Engineer: The target is a DUF2336 domain-containing protein from Sphingomonas.

Target sequence: MDDTNGHEAGQDDTALRRARVQHLLQEAQSLLIEAGARSASVYLERAMACIDVDVADDPTQIAVAAAIMPGESALRRAMGGALTIVGTLLARNDIVALDEFGRLLALFGDVSAVEDPAMGSIIDGWSATIRHAAGEVERPMNA

Starting minibinder: MRERLIKLIKIAQKHNISHEVYVLLGIILAIMSAIRKWSERKGDGGKLYKKAKKEALKIQRAVLSEDAFKEVEDLLFN

Predicted structure:
Amino acid sequence: MDDTNGHEAGQDDTALRRARVQHLLQEAQSLLIEAGARSASVYLERAMACIDVDVADDPTQIAVAAAIMPGESALRRAMGGALTIVGTLLARNDIVALDEFGRLLALFGDVSAVEDPAMGSIIDGWSATIRHAAGEVERPMNA
Amino acid sequence: MRERLIKLIKIAQKHNISHEVYVLLGIILAIMSAIRKWSERKGDGGKLYKKAKKEALKIQRAVLSEDAFKEVEDLLFN
């Protein structure tokens, strides 16, 4: 019954390292904003928000944060899938062809890329996903 | 629709609208543009467009300040 419940070895060093990392990230974010790299600064802001989860040293919160961080790519893909579902429903109701909806998103990506190339690239990826799905729907009889 | 998207960027910069909200508004604009063209083609008297506009305005009210909401409303639906 004399088991120590504290698994906090290194927490003082961890807190100091977290504070230094947060400070460096804030400086980097300011430089990115000054350089006009707004998309990159948003990703950095999200990374800084995750620092509080790591400081808590809660394995469950750390696992959630890790899933969200690697899930940035997964979230991007999930949004493309969600937009494809929306576009498919619009097409099934004869509101807009799925390929045309994809082209509207490509236009959104093109305009966004002027001010934020990374954001434009993300939106272009969603457009590509939708237009790929449109090709699948339009050619199901090739068997 | 390009001209409206360019104006949306400027409104987002002016009111410091987050990238997430900006992307949401751009997607709403794309969908509304598609619905507007459909209502015109089908000649439904603008019924679907008006219904979709009402729902889009609720979303915009929920995510925008009053000043930003007025500018975005004017942009999307004029």
């Amino acid at each position: 019954m004399d088991d120590t419940n504290g698994h906090e070895a290194g927490q003082d060093d961890t807190a100091l390292r977290r504070a230094r990392v947060q400070h460096l990230l804030q400086e980097a974010q300011s430089l990115l904003i000054e350089a006009g790299a707004r998309s990159a600064s948003v990703y950095l802001e999200r990374a800084m928000a995750c620092i509080d989860v790591d400081v808590a040293d809660d394995p469950t919160q750390i696992a959630v944060a890790a899933a969200i961080m690697p899930g940035e790519s997964a979230l991007r893909r999930a949004m493309g899938g969600a937009l494809t579902i929306v576009g498919t429903l619009l097409a099934r109701n004869d509101i807009v062809a799925l390929d045309e909806f994809g082209r509207l998103l490509a236009l959104f990506g093109d305009v966004s890329a002027v001010e934020d190339p990374a954001m434009g690239s993300i939106i272009d990826g969603w457009s590509a996903t939708i237009r790929h799905a449109a090709g699948e729907v339009e050619r199901p009889m090739n068997a | 629709m390009r001209e409206r998207l360019i104006k949306l960027i400027k409104i987002a910069q002016k009111h410091n609208i987050s990238h997430e909200v900006y992307v949401l508004l751009g997607i709403i604009l794309a969908i509304m543009s598609a619905i507007r063209k459909w209502s015109e083609r089908k000649g439904d008297g603008g019924k679907l467009y008006k219904k979709a506009k009402k729902e889009a305005l609720k979303i915009q009210r929920a995510v925008l300040s009053e000043d930003a909401f007025k500018e975005v409303e004017d942009l999307l639906f004029n």

Analyst: All structures and binding outcomes here are predicted, not measured.

Engineer: How would you classify the binder mutation Ile31Phe: affinity-enhancing, affinity-reducing or neutral?

Analyst: Affinity-reducing, by prediction. Ile31, in binder helix 2, rests against target Phe101. With phenylalanine there is no reliably placed complex, perhaps because the rigid ring fits poorly. The starting sequence remains the working design.

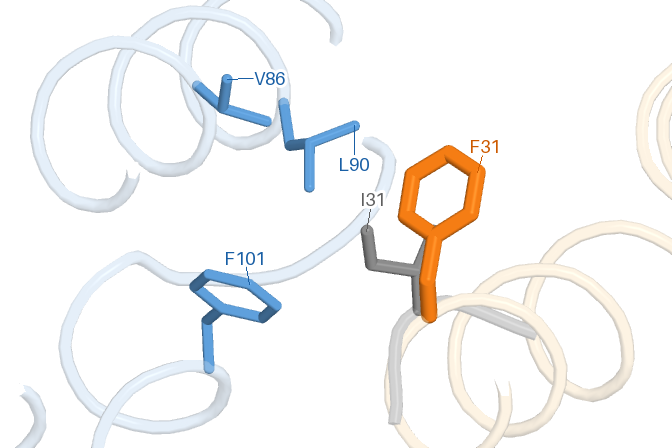
Ile31Phe is shown with the old side chain in gray, the new in orange, and target Val86, Leu90 and Phe101 in blue. Only one of the repeated predictions is pictured each time, with dashes for its possible hydrogen bonds; a bond that most other predictions lack is treated as absent in the text.

Engineer: Suppose Tyr22Phe/Ala34Val were present. Would the binder be poorer?

Analyst: Yes, far poorer in the prediction, with no dependable docking. In helix 2, Tyr22 contacts target Phe108, Ser112 and Met119 and hydrogen-bonds to Ser112, while Ala34 meets target Val96. The lost hydroxyl or the bulkier valine could be responsible.

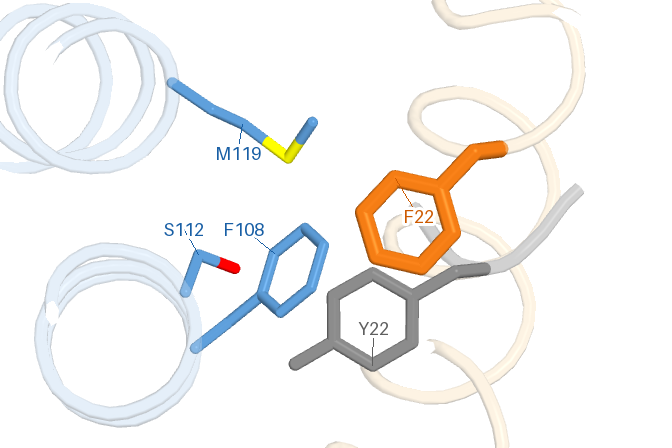
Tyr22Phe is shown with target Phe108, Ser112 and Met119.

Engineer: Does Ile35Val leave affinity intact?

Analyst: Yes, predicted affinity is about the same. Either side chain only grazes target Ile95 from helix 2, so one methyl group seems dispensable. The working design keeps Ile35.

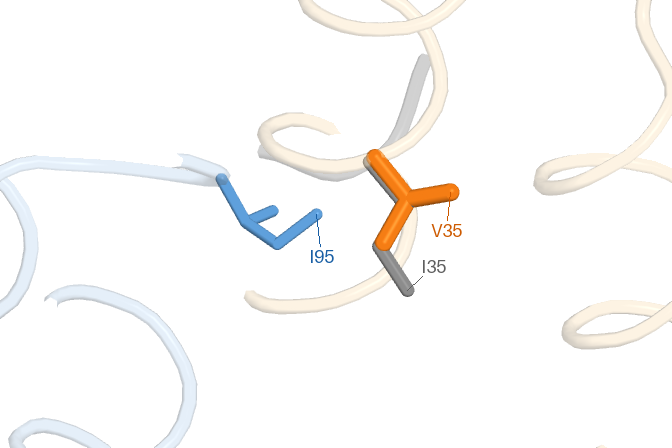
Ile35Val appears beside target Ile95.

Engineer: Is the Leu5Met/Gly26Asp candidate stronger than the working design?

Analyst: No, it is predicted to be far weaker, and its placement is uncertain. Leu5, in helix 1, lies against target Leu107, Phe108 and Val111, and Gly26, in helix 2, brushes Phe108. A charge beside that ring could be costly, though methionine may contribute too.

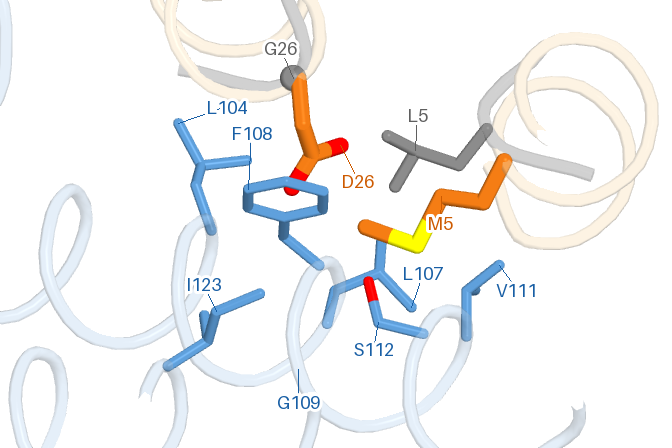
Leu5Met/Gly26Asp is overlaid on the earlier pose, near target Leu107, Phe108 and Val111.

Engineer: How would you classify Ile9Arg?

Analyst: As predicted to enhance affinity. Ile9, in helix 1, contacts target Val111 and Glu115. Arginine hydrogen-bonds to the Val111 backbone and reaches target Val114, so a long side chain with a polar tip appears to suit this spot. This becomes the working design.

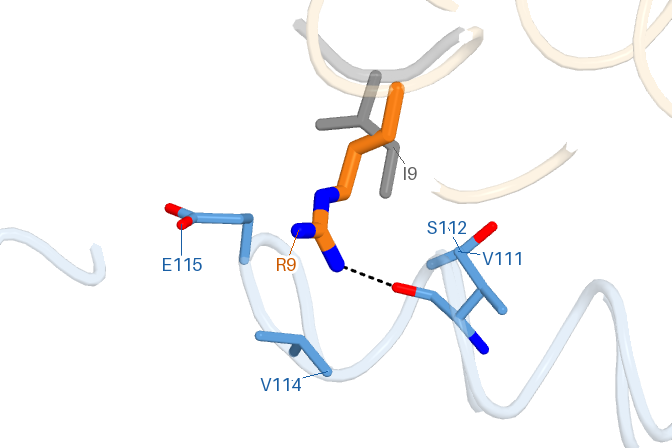
Ile9Arg is shown with target Val111, Val114 and Glu115.

Engineer: Would adding Tyr22Phe alone make it a poorer binder?

Analyst: Yes, a far poorer one is expected, and no trustworthy complex emerges. Phenylalanine keeps the ring but cannot hydrogen-bond to target Ser112, suggesting the hydroxyl is crucial. Its loss could also account for the Tyr22Phe/Ala34Val result.

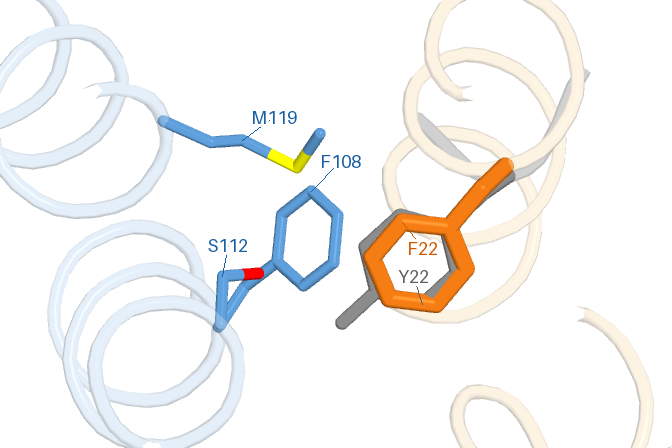
Tyr22Phe appears among target Phe108, Ser112 and Met119.

Engineer: Does Tyr22Arg preserve affinity?

Analyst: No, computed affinity drops sharply, leaving the binding mode unresolved. Arginine can donate hydrogen bonds, but probably cannot replace a ring that fits against target Phe108 and Met119 while presenting a hydroxyl to Ser112.

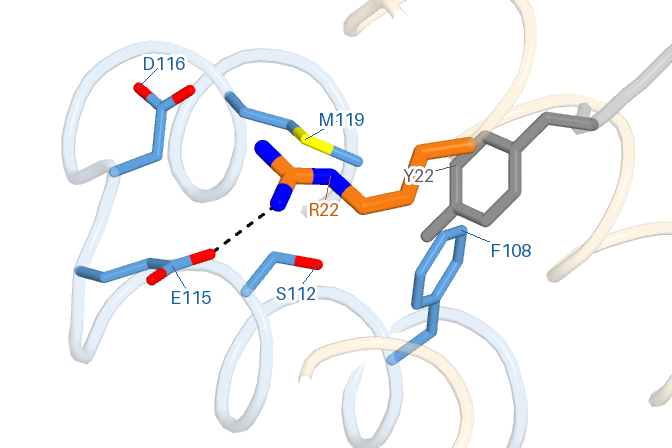
Tyr22Arg is shown with target Phe108, Ser112, Glu115, Asp116 and Met119.

Engineer: Is the Arg41Lys candidate a stronger binder?

Analyst: No, it is modelled as equivalent. Arg41, in helix 2, skims target Asp94 and Ile95, whereas lysine makes no lasting contact. Binder Lys37 gains a salt bridge to target Glu100 while binder Lys42 loses one to Asp94, possibly an even trade. Arg41 stays.

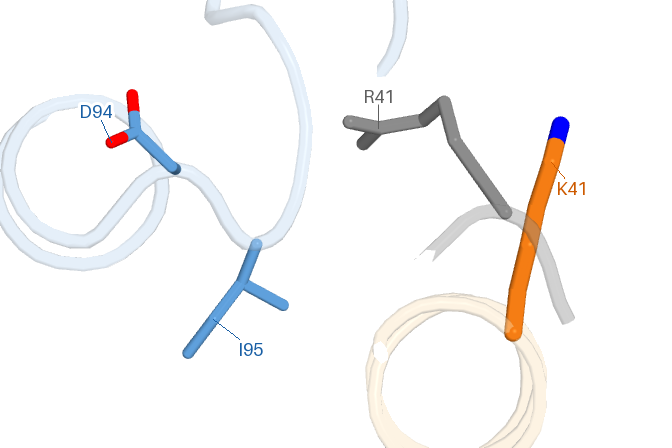
Arg41Lys appears with target Asp94 and Ile95.

Engineer: Is Gln13Lys/Trp38His enhancing, reducing or neutral?

Analyst: Affinity-enhancing, in the prediction. In helix 1, glutamine's faint contact with target Glu115 becomes a lysine salt bridge. In helix 2, histidine retains tryptophan's hydrogen bond to the target Asp94 backbone and its contact with Ile95. The charge pair is a plausible cause, but neither mutation is isolated. Both join the working design.

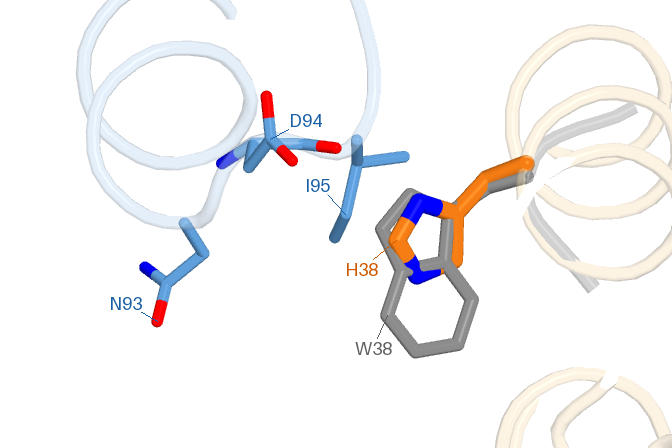
Trp38His is shown with target Asn93, Asp94 and Ile95.

Engineer: Suppose Ile27Arg were present. Would binding suffer?

Analyst: Yes, predicted binding is far poorer, with no credible docking. Ile27, in helix 2, sits against target Leu83, and arginine would probably bury a charge in hydrophobic surroundings.

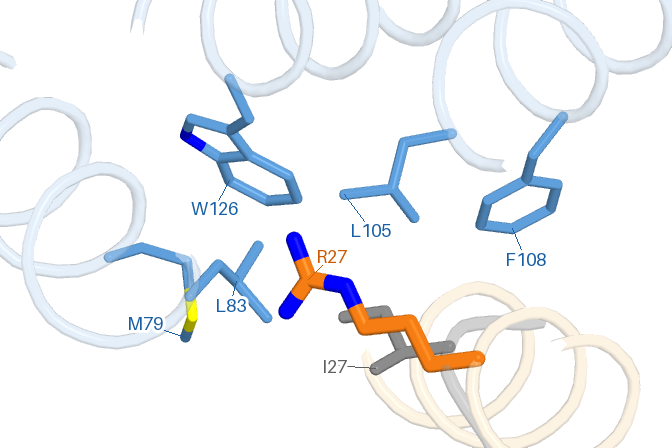
Ile27Arg is overlaid on the earlier pose, near target Leu83, Leu105 and Trp126.

Engineer: Does Tyr22Ile/Ile27Leu leave affinity intact?

Analyst: No, expected affinity falls steeply, and the complex is uncertain. Isoleucine lacks both the ring that meets target Phe108 and the hydroxyl that bonds to Ser112. That fits the other Tyr22 replacements, but leaves leucine's effect against target Leu83 unknown.

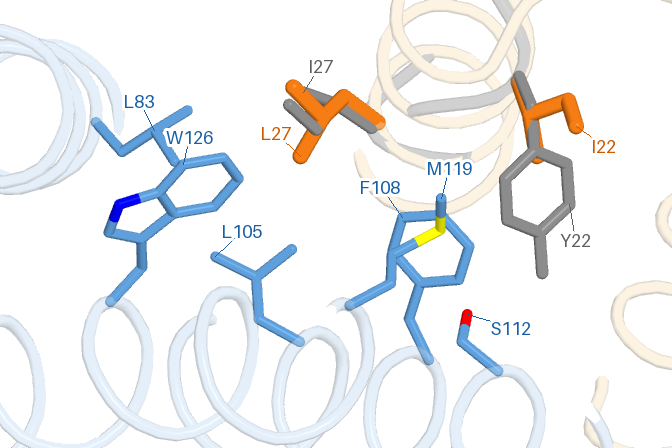
Tyr22Ile/Ile27Leu is overlaid on the earlier pose, near target Leu83, Phe108, Ser112 and Met119.

Engineer: Is Arg9Lys/Arg41Trp stronger than the working design?

Analyst: No, far weaker by prediction. Lysine gives up Arg9's hydrogen bond to the target Val111 backbone and only brushes that helix. Arg41, which in this working design hydrogen-bonds to the backbone of target Asp94 and Ile95, becomes a tryptophan without stable contacts. Either loss could matter.

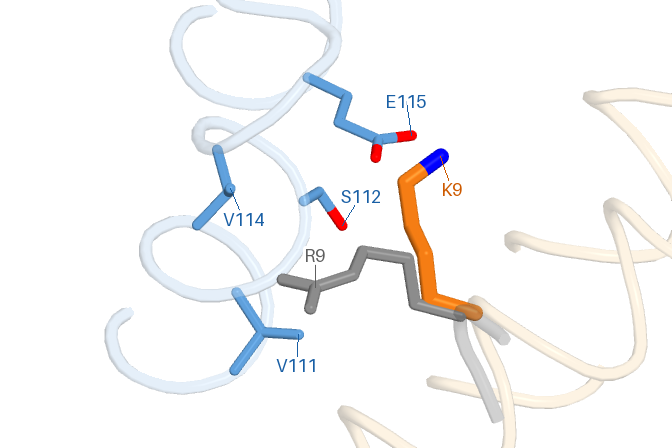
Arg9Lys is shown with target Val111, Ser112, Val114 and Glu115.

Engineer: Which class does Ala30Arg fall into?

Analyst: Strongly affinity-reducing, as computed, with no settled binding mode. Ala30, in helix 2, lightly contacts target Leu104 and Leu105. A long, charged side chain probably cannot be accommodated beside those leucines.

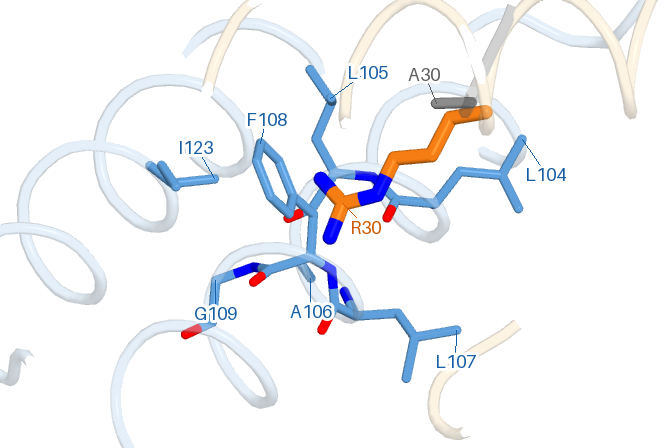
Ala30Arg is overlaid on the earlier pose, near target Leu104, Leu105 and Phe108.

Engineer: Would Ile35Ser make a poorer binder?

Analyst: Yes, far poorer in the model, which cannot place it reliably. Ile35's marginal contact with target Ile95 doesn't explain that. Since valine is tolerated, a hydrophobic residue here may support the binder's own fold.

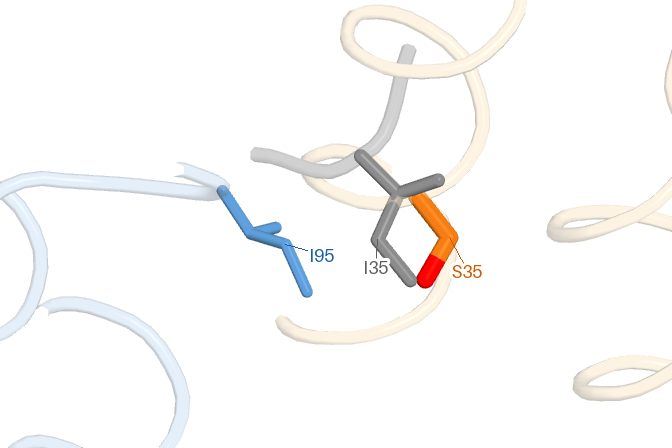
Ile35Ser appears beside target Ile95.

Engineer: Does affinity hold up with Val23Thr?

Analyst: No, predicted affinity drops. Val23, in helix 2, contacts target Met119 and Trp126, while threonine keeps only Trp126. The shapes are similar, but a hydroxyl likely suits this nonpolar patch less than a methyl does.

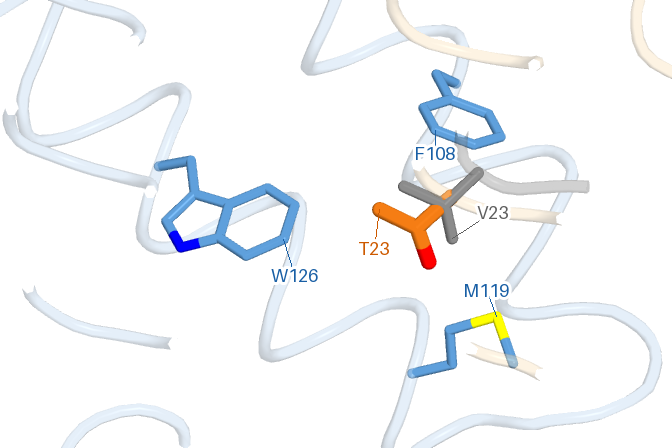
Val23Thr is shown with target Phe108, Met119 and Trp126.

Engineer: Does the Arg2Val candidate bind more strongly?

Analyst: No, it is predicted to be weaker. Both residues meet target Leu107 from helix 1, so the contacts offer no explanation. Valine's lower helix propensity is one possibility.

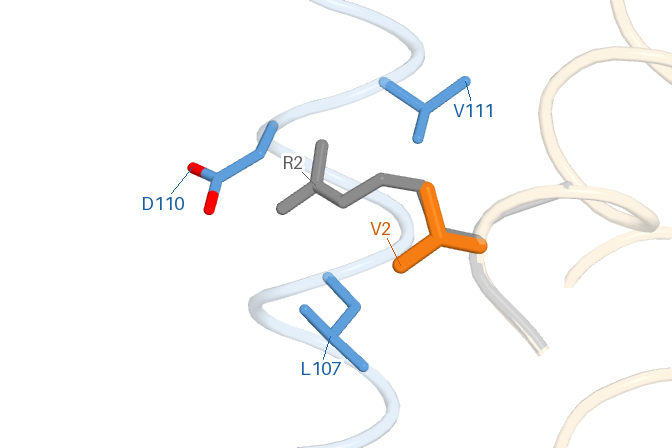
Arg2Val appears with target Leu107, Asp110 and Val111.

Engineer: How would you classify Val23Ala/Ile27Met?

Analyst: Strongly affinity-reducing, by prediction. Alanine keeps target Trp126 but loses Met119, while methionine keeps target Leu83 and adds Trp126. Binder His19 also gains a hydrogen bond to target Asp116, and binder Ile31 reaches target Val86. These gains apparently don't compensate. Losing Met119 echoes Val23Thr, though either mutation could be responsible.

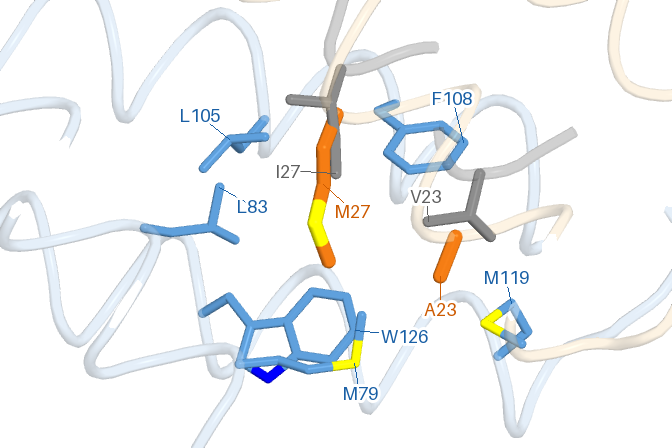
Val23Ala/Ile27Met is shown with target Leu83, Met119 and Trp126.

Engineer: Suppose Ile27Trp/Leu48Ile were present. Would the binder be poorer?

Analyst: Yes, it is modelled as poorer. Tryptophan contacts target Met79 and Trp126 as well as Leu83, and binder Ile31 gains target Leu90. In helix 3, however, Ile48 loses leucine's contact with target Ile95. That loss or tryptophan's bulk may outweigh the additions.

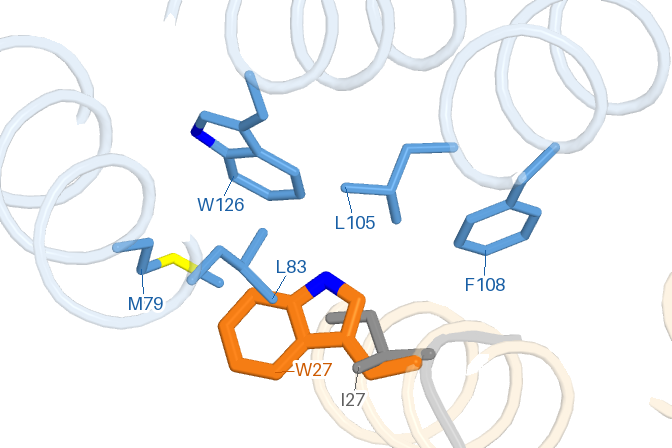
Ile27Trp appears with target Met79, Leu83 and Trp126.

Engineer: Does Ala30Ile leave affinity unchanged?

Analyst: No, predicted affinity actually increases. Where alanine hardly reaches target Leu104 and Leu105, isoleucine nestles against both and against Phe101. It seems to fill a hydrophobic space that arginine does not suit. The working design takes this mutation.

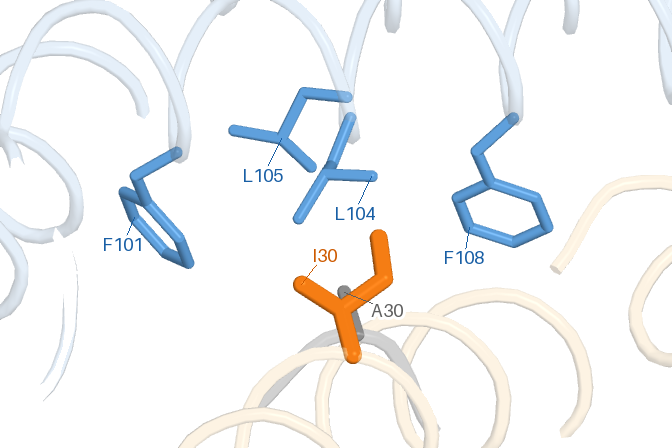
Ala30Ile is shown with target Phe101, Leu104, Leu105 and Phe108.

Engineer: Which candidate is best overall?

Analyst: The one carrying Ile9Arg/Gln13Lys/Ala30Ile/Trp38His. It is predicted to bind far better than the start, with a confidently modelled interface.

Final sequence: MRERLIKLRKIAKKHNISHEVYVLLGIILIIMSAIRKHSERKGDGGKLYKKAKKEALKIQRAVLSEDAFKEVEDLLFN

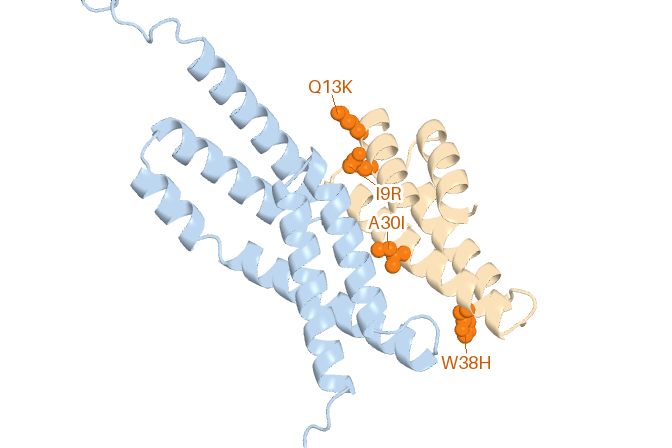
The final complex shows the target in pale blue and the binder in pale orange, with side chains that differ from the start as orange spheres.

Engineer: What does this target want from a binder?

Analyst: The predictions favor a closely fitted hydrophobic face on binder helix 2. That means Tyr22 against target Phe108 and Met119, with its hydroxyl on Ser112, and Val23 against target Met119 and Trp126. Isoleucines at binder positions 27, 30 and 31 cover target Leu83, Leu90, Phe101, Leu104 and Leu105, while binder Leu5 extends the patch from helix 1.

Around that face, they favor polar partners: binder Arg9 for the target Val111 backbone and, supported only as a pair, binder Lys13 and His38 for target Glu115 and the Asp94 backbone. They also favor keeping binder Arg2 and a hydrophobic residue at 35.

They disfavor replacing the binder's Tyr22, putting arginine at 27 or 30, making 23 or 35 polar, and placing phenylalanine at 31. Extra contacts alone do not ensure better predicted binding, so size and polarity should match each site.